The starting design is an 84-residue minibinder aimed at a MogA/MoaB family molybdenum cofactor biosynthesis protein from an unclassified Adlercreutzia. Every structure and binding verdict here comes from computation, not experiment.

The target sequence: MADTLKFAIVTCSDTRSIAEDTAGAALVELIGDAGWECTSHVVVKDERAEIAAAIVEACDTVGADIVLTCGGSGLSPRDVTPEATADVCERNVPGIAEAMRYHSLQITPYAMLSRAVCMQRGRHIVINLPGSEKAARENWEGIVGALGHAAKMMAGGGH

The starting binder: QMEELLPYLPPRLREMYAYYKELYERARRARRERRHHHHHHHGYDAHGRPAAEADAAAERLARRVLDRFYRKALEARRRHLRRQ

Predicted structure:
């Protein structure tokens, strides 16, 4: 697949190692099932600067079209992924985050507590997903249909 | 075997393979250890599943991901051999 979407995963967790990250593993499977490619998966602590640096690496060095973060979008004082994302991205894409919350609200009222964002960094999209496998799968379901089109528009192909 | 194929993958994909192999081995070890102990820890995961079912699910997920990397490595070797 020469022109497939390219993904990177940044797991944000103080406690999980890569060997405990079933949310990340599930996303690798889901990306592949969609016909896309995941070329990087790293785990960083819930530290704002570390998360931001990992997002920059995924965009600028790995060259992913779409960066998925896992974890750090709730209400805990340690949950800083949306702020780290905003530190290194330029433009908000509110409809993707709205679609994820809308879809998740059909499953649980506690989706209203999500602080997840989706933002653009240059040609790249960064999307915050929850850290549990179940929630990550559910949020993915809410947006997967639009991701191919979004990447095409970012590359300028939509005009 | 996958070990013979790993050199054909880019370094980041080899690194990811190692991560998911570790996930697989951890889940498999946890299942084996649970079977060998009569200590009953009828623990549940964050979704209310018994711990034994959660370990089995993680093992199956990791296996499916590893199989995907195996297929990628086979294709990478095939491309290398055709490059001349």
């Amino acid at each position: 697949m020469a022109d497939t979407l390219k993904f990177a995963i940044v797991t944000c967790s103080d406690t999980r190692s890569i060997a405990e990250d079933t949310a990340g593993a599930a996303l690798v499977e889901l990306i592949g099932d969609a016909g896309w490619e995941c070329t990087s998966h790293v785990v960083v602590k819930d530290e704002r600067a570390e998360i931001a640096a990992a997002i920059v690496e995924a965009c600028d060095t790995v060259g992913a079209d779409i960066v998925l973060t896992c974890g750090g979008s709730g209400l805990s004082p340690r949950d800083v992924t949306p702020e780290a994302t905003a530190d290194v991205c330029e433009r908000n894409v509110p409809g993707i985050a709205e679609a994820m919350r809308y879809h998740s609200l059909q499953i649980t009222p506690y989706a209203m507590l999500s602080r997840a964002v989706c933002m653009q960094r240059g040609r790249h999209i960064v999307i915050n997903l929850p850290g549990s496998e179940k929630a990550a799968r559910e949020n993915w379901e809410g947006i997967v249909g639009a991701l191919g089109h979004a990447a095409k528009m970012m590359a300028g192909g939509g005009h | 075997q996958m070990e013979e194929l790993l050199p054909y993958l880019p370094p980041r994909l080899r690194e990811m393979y190692a991560y998911y192999k570790e996930l697989y081995e951890r889940a498999r070890r946890a299942r084996r250890e649970r079977r060998h102990h009569h200590h009953h820890h009828h623990g549940y995961d964050a979704h209310g599943r018994p711990a034994a079912e959660a370990d089995a699910a993680a093992e199956r997920l990791a296996r499916r991901v590893l199989d995907r990397f195996y297929r990628k490595a086979l294709e990478a070797r095939r491309r290398h051999l055709r490059r001349q």

The binder rests on its second and third helices. Along helix 2, R12 forms a salt bridge with target E57, L13 meets target T39, and M16 lies across target C38 to H41. Y20 covers target A25 and V28 and hydrogen-bonds to target H41. Y19, E22, L23 and R26 gather around target I18 to E20. On helix 3, L61 sits against target A25, A26 and E29, while R64 and R68 pair with target E29 and D33. Between the helices, loop residue H47 touches target K134.

Each variant is compared with the reference, the best design so far.

Does L61F hold the target more firmly than the reference does? No, far less firmly, the prediction says, and no reliable pose emerges. The binder's leucine fits against target A25, A26 and E29. Those small alanines leave it close to the helix backbone, where a rigid phenyl ring probably lacks room.

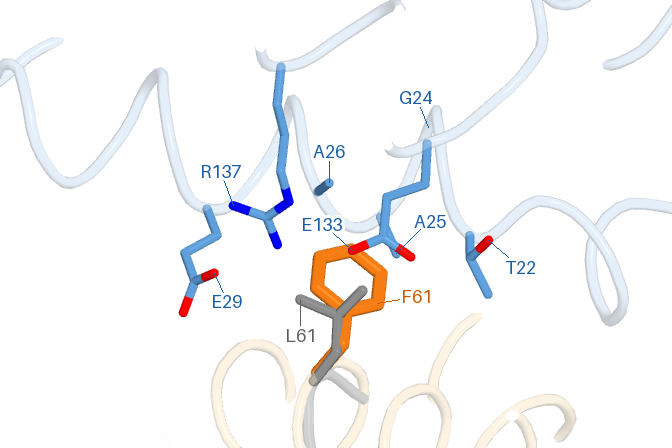
L61F on the earlier pose near target A25, A26 and E29, with the old side chain gray, the new one orange and target residues blue. These views use one predicted model apiece and draw its polar contacts as dashes; the text follows the consensus of the predictions, so the two can differ.

Is Y20L/E22K/R68N affinity-enhancing, affinity-reducing or neutral? Strongly affinity-reducing in the model, which cannot place the binder with confidence. Leucine cannot make Y20's hydrogen bond to target H41, lysine reverses the charge beside target A19, and asparagine cannot form R68's salt bridge with target D33. Any of these could be responsible.

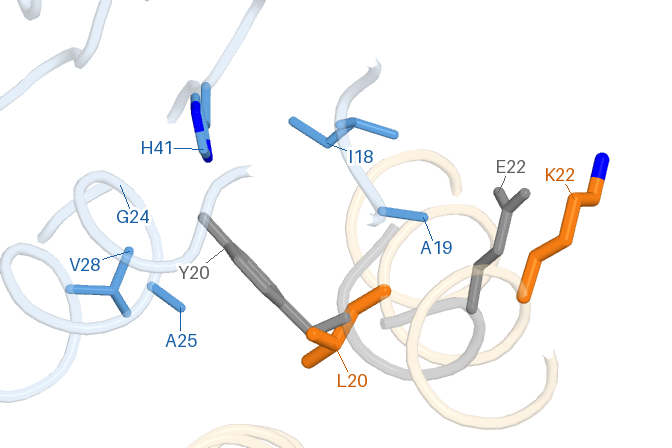
Y20L and E22K on the earlier pose, with target A19, A25, V28 and H41.

Is L23F/L61H a tighter or a looser binder? Much looser, as predicted, with no dependable docking. Both binder leucines, one against target A19 and the other against target A25 and A26, become flat rings. The histidine may repeat phenylalanine's trouble at 61, though L23F could contribute.

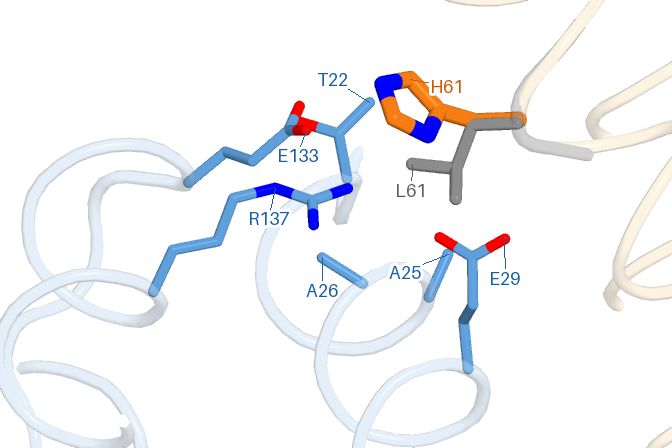
L61H on the earlier pose, near target A25, A26 and E29.

What does A46E/A51L do to predicted binding? Improvement. Neither binder loop position touches the target steadily before or after, and H47 loses its contact with target K134, so the contacts don't explain the gain. Both substitutions join the reference.

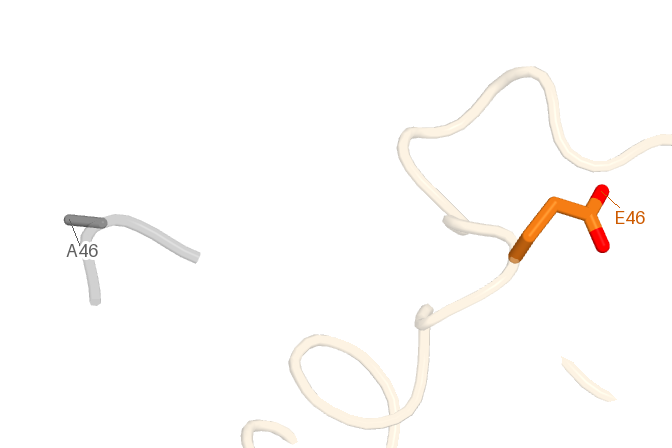
A46E, with the old binder laid onto the new pose and no target residue close enough to draw.

Does E22F/R26Y/L61M strengthen the grip? No, the computed grip is far weaker and the pose uncertain. A ring replaces binder E22 beside target A19, and another removes R26's salt bridge with target E20. Methionine replaces a branched leucine that now also touches target T22. Their separate effects are unknown.

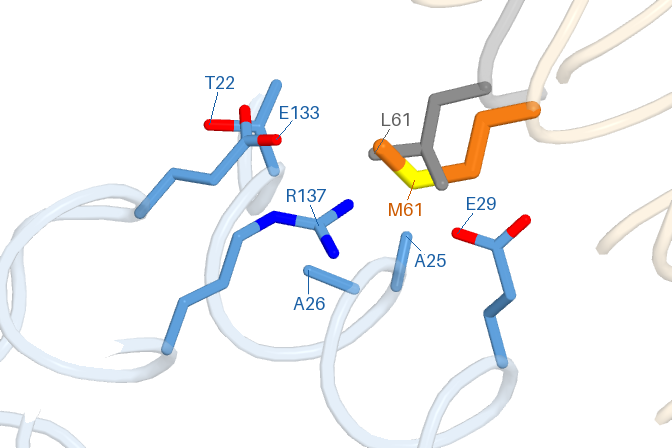
L61M beside target T22, A25, A26 and E29.

How should R12A/L13K/E22R be classified? As sharply affinity-reducing, by prediction, with no trustworthy placement. Alanine gives up R12's salt bridge to target E57 and its contact with target V62. Lysine puts a charge where L13 met target T39, and arginine reverses the charge by target A19. Stripping the start of helix 2 of its contacts is one plausible cause.

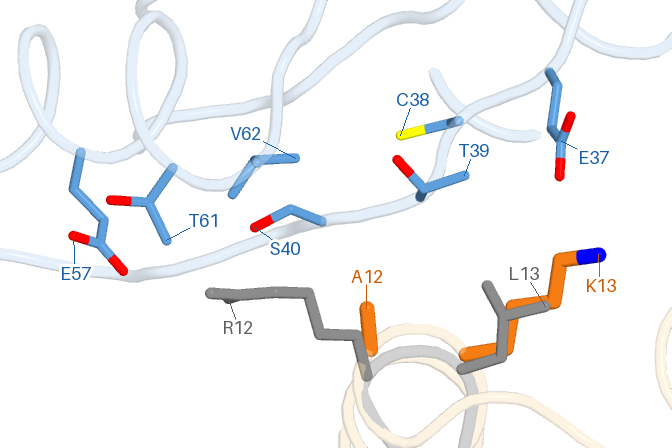
R12A and L13K on the earlier pose, with target T39, E57 and V62.

Tighter or looser with L23M/A58S/L61Y? Far looser in the model, which finds no convincing complex. Binder position 23 lies by target A19, and A58 only grazes target T22. Another ring at 61 makes crowding against the target helix a reasonable suspect, though it isn't isolated here.

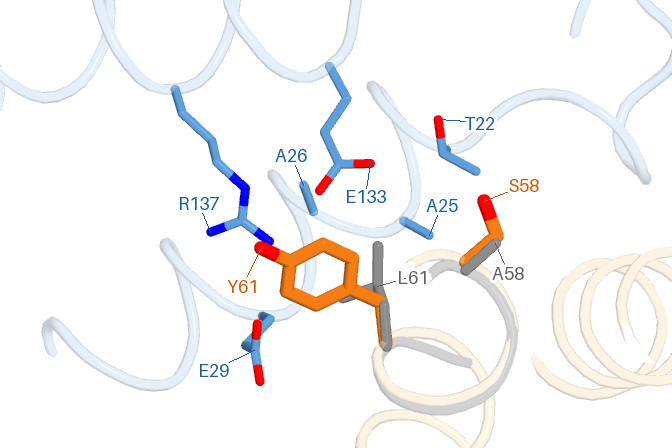
L61Y and A58S on the earlier pose, with target T22, A25, A26 and E29.

What is the forecast for R68V? Decline, and a steep one, leaving the pose unresolved. The binder's arginine lies over target G32 and pairs with target D33. Valine is short, uncharged and less comfortable in a helix, so this lone substitution suggests that reach and positive charge matter here.

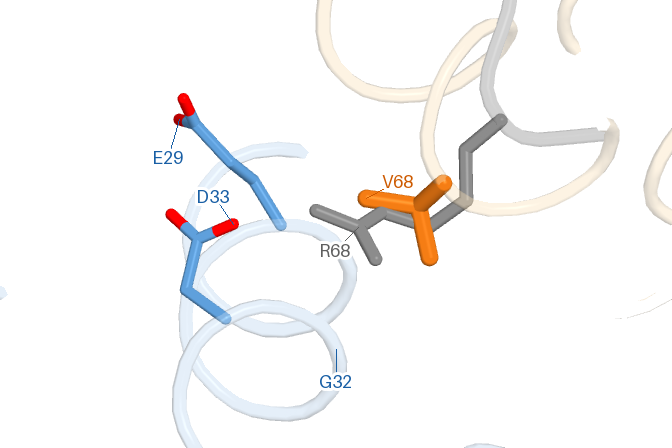
R68V near target E29, G32 and D33.

Is the target held more firmly by R28L/R68E? No, far less firmly according to the calculation, which settles on no clear pose. Binder R28 has no steady target contact. Glutamate at 68 would face acidic target D33, swapping attraction for repulsion, which fits the valine result.

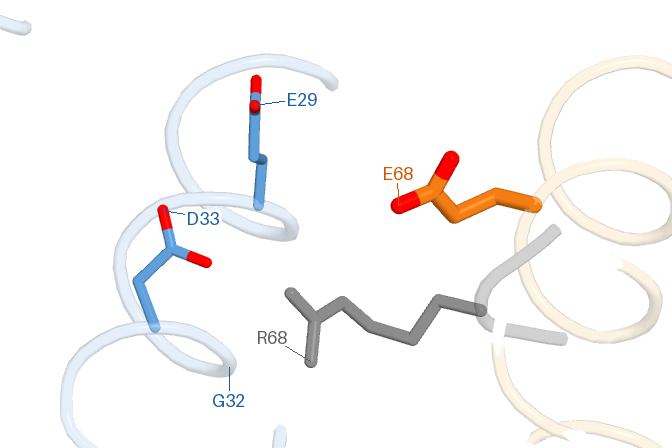
R68E near target E29, G32 and D33.

Does L13A/K72L enhance affinity, reduce it or leave it alone? It greatly reduces predicted affinity, and the docking becomes unreliable. Alanine trims away most of the side chain that met target T39, while binder K72 only brushed target E37. The lost packing may matter more, but the pair can't show that.

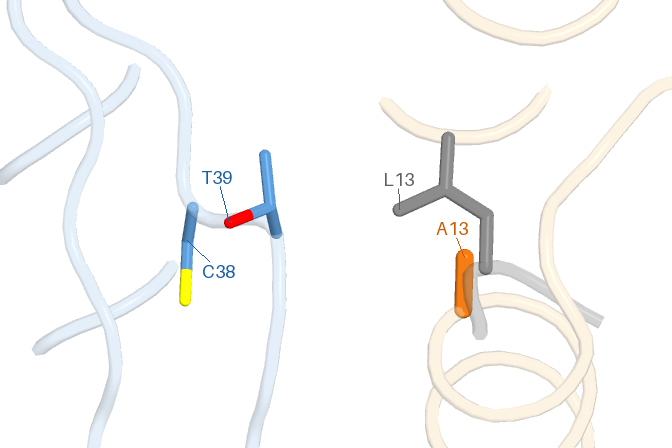
L13A beside target C38 and T39.

Does M16Y/L23M bind more tightly or more loosely? Much more loosely, the model predicts, with no well-defined pose. The binder's flexible M16 follows the target from C38 to H41, a fit that a stiff tyrosine may be unable to copy. The accompanying substitution changes the side chain next to target A19.

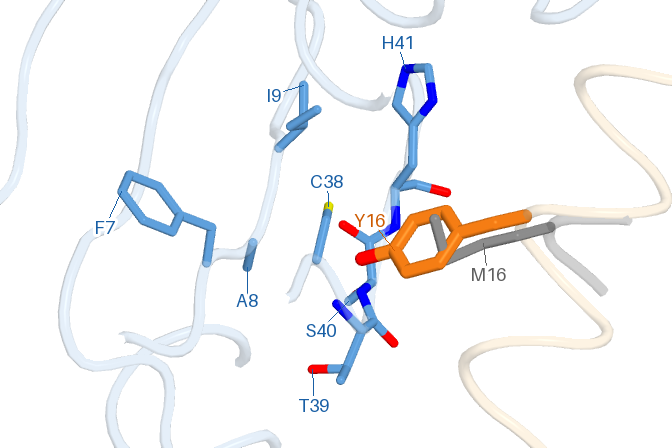
M16Y on the earlier pose, with target C38, T39, S40 and H41.

And the computed effect of L23M alone? Improvement. Leucine touched only target A19, whereas methionine also reaches target D21, T22 and A25, and binder R68 gains a hydrogen bond to the backbone of target G32. A longer, unbranched chain seems to follow this surface better. L23M is carried forward, and the result points to its partners, notably M16Y, as the likely cause of the earlier losses.

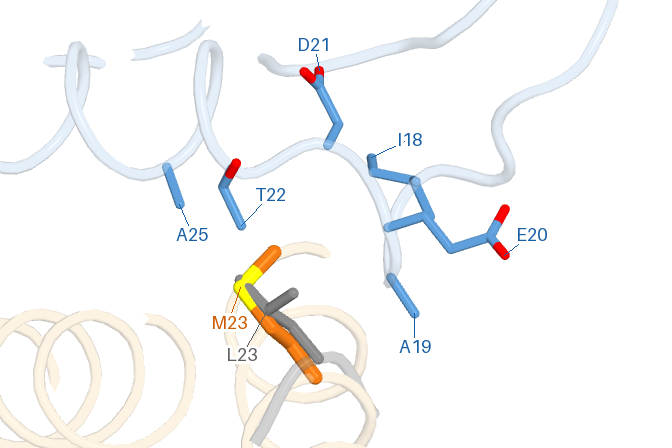
L23M among target A19, D21, T22 and A25.

Does Q1G/H47Y/V65L give a firmer hold? Yes, a firmer one is predicted. Where histidine skimmed target S132, Y47 nestles against target T108, Y110, A111 and A135 and hydrogen-bonds to target N139. L65 makes solid contact with target A25, V28 and E29, which valine only grazed. Position 1 stays clear of the target.

Elsewhere, binder M16 reaches target V28 and D45 hydrogen-bonds to target S132, while R64 loses its packing against target E29 and R68 its hydrogen bond to target G32. The larger side chains at 47 and 65 plausibly share the credit, and all three substitutions are kept.

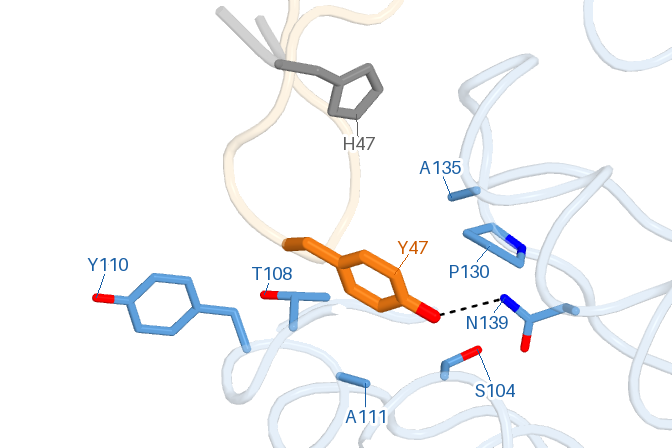
H47Y with target T108, Y110, A111, A135 and N139, the old binder laid onto the new pose.

Which affinity class fits R26E/R34L/A57R? Roughly neutral, as computed. Binder position 26 loses its salt bridge to target E20, while R57 gains one with target E133, albeit close to the like-charged target R137. Position 34 makes no steady contact either way. Gain and loss may cancel, and the reference stands.

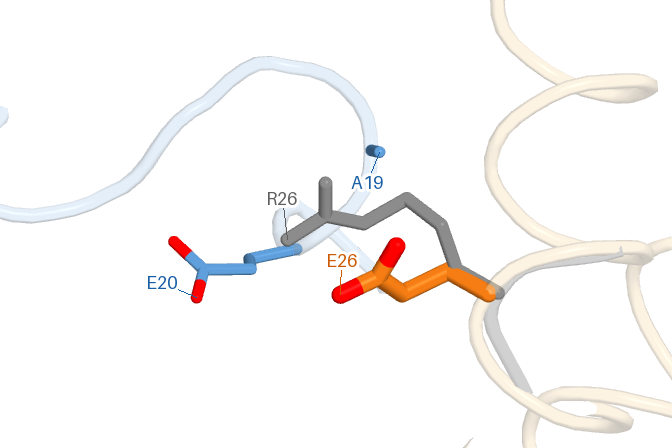
R26E near target A19 and E20.

Is A30R/A54V tighter or looser? Neither, since predicted affinity about matches the reference. Neither position engages the target steadily, but the binder's loop contacts shift. Y47 gains target S132, D45 lets go of it, and E46 loses a hydrogen bond it has by now formed with the backbone of target G72. The variant is not kept.

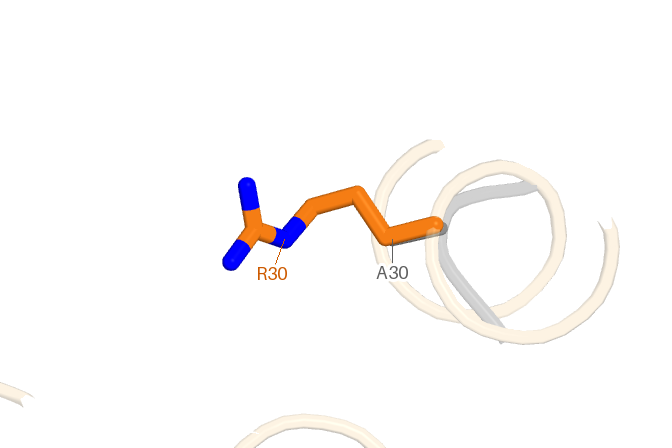
A30R, with no target residue near enough to draw.

What verdict describes the change with A30R/L66I? None, or nearly none, in the prediction. Both binder positions lack steady target contacts before and after, which probably explains the tolerance. The reference stays.

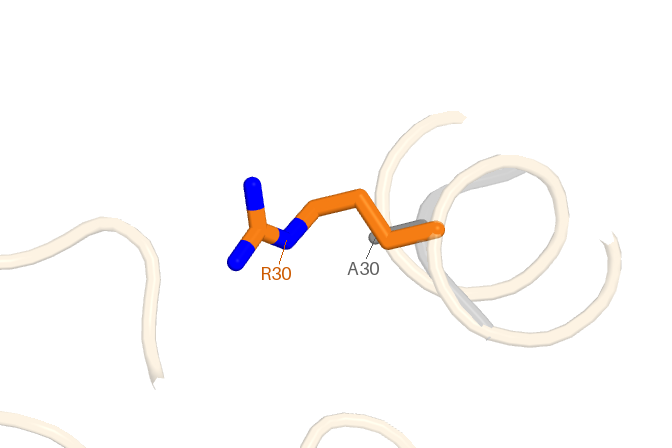
A30R again, with no target residue within drawing range.

Does Y20L/L61F leave the target more firmly bound? No, modelled binding is far weaker, and no credible pose remains. The binder gives up Y20's hydrogen bond to target H41 and again presents a ring to target A25 and A26. L61F was damaging by itself earlier, so the cost of Y20L remains unknown.

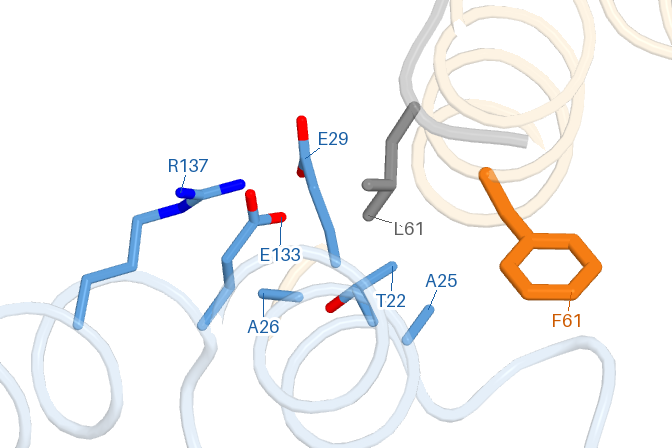
L61F with target T22, A25, A26 and E29.

The best design overall is Q1G/L23M/A46E/H47Y/A51L/V65L, predicted to bind far better than the start and modelled with a confident interface.

Its sequence: GMEELLPYLPPRLREMYAYYKEMYERARRARRERRHHHHHHHGYDEYGRPLAEADAAAERLARRLLDRFYRKALEARRRHLRRQ

Its loop now forms a broad contact patch. Binder E46 hydrogen-bonds to target S73 and to the backbone of target G72, S73 and G131, and L51 rests against target R16, G131 and S132. Neither had these contacts when introduced. Binder R49 also pairs with target E138.

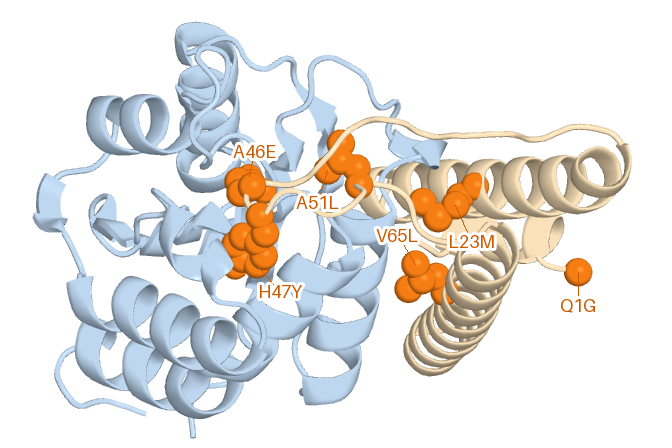
The final complex, with the target pale blue, the binder pale orange and side chains that differ from the start as orange spheres.

The predictions favor a binder that covers the target's helical face around A25 with fitted, nonaromatic side chains: leucine at 61, methionine at 23 and, on less direct evidence, leucine at 65. They favor a long, positive side chain at 68 facing target D33. Binder R12, L13, M16 and Y20 look worth keeping, though each was changed only alongside other positions. In the loop, the best model uses tyrosine at 47 for the patch by target Y110 and N139, glutamate at 46 for backbone hydrogen bonds, and leucine at 51 for packing.

The same predictions argue against rings at 61 and probably 16, and against short or acidic residues at 68. Changes at binder positions 30, 34, 54 and 66, which make no steady target contact, appear tolerated but bring no evident gain.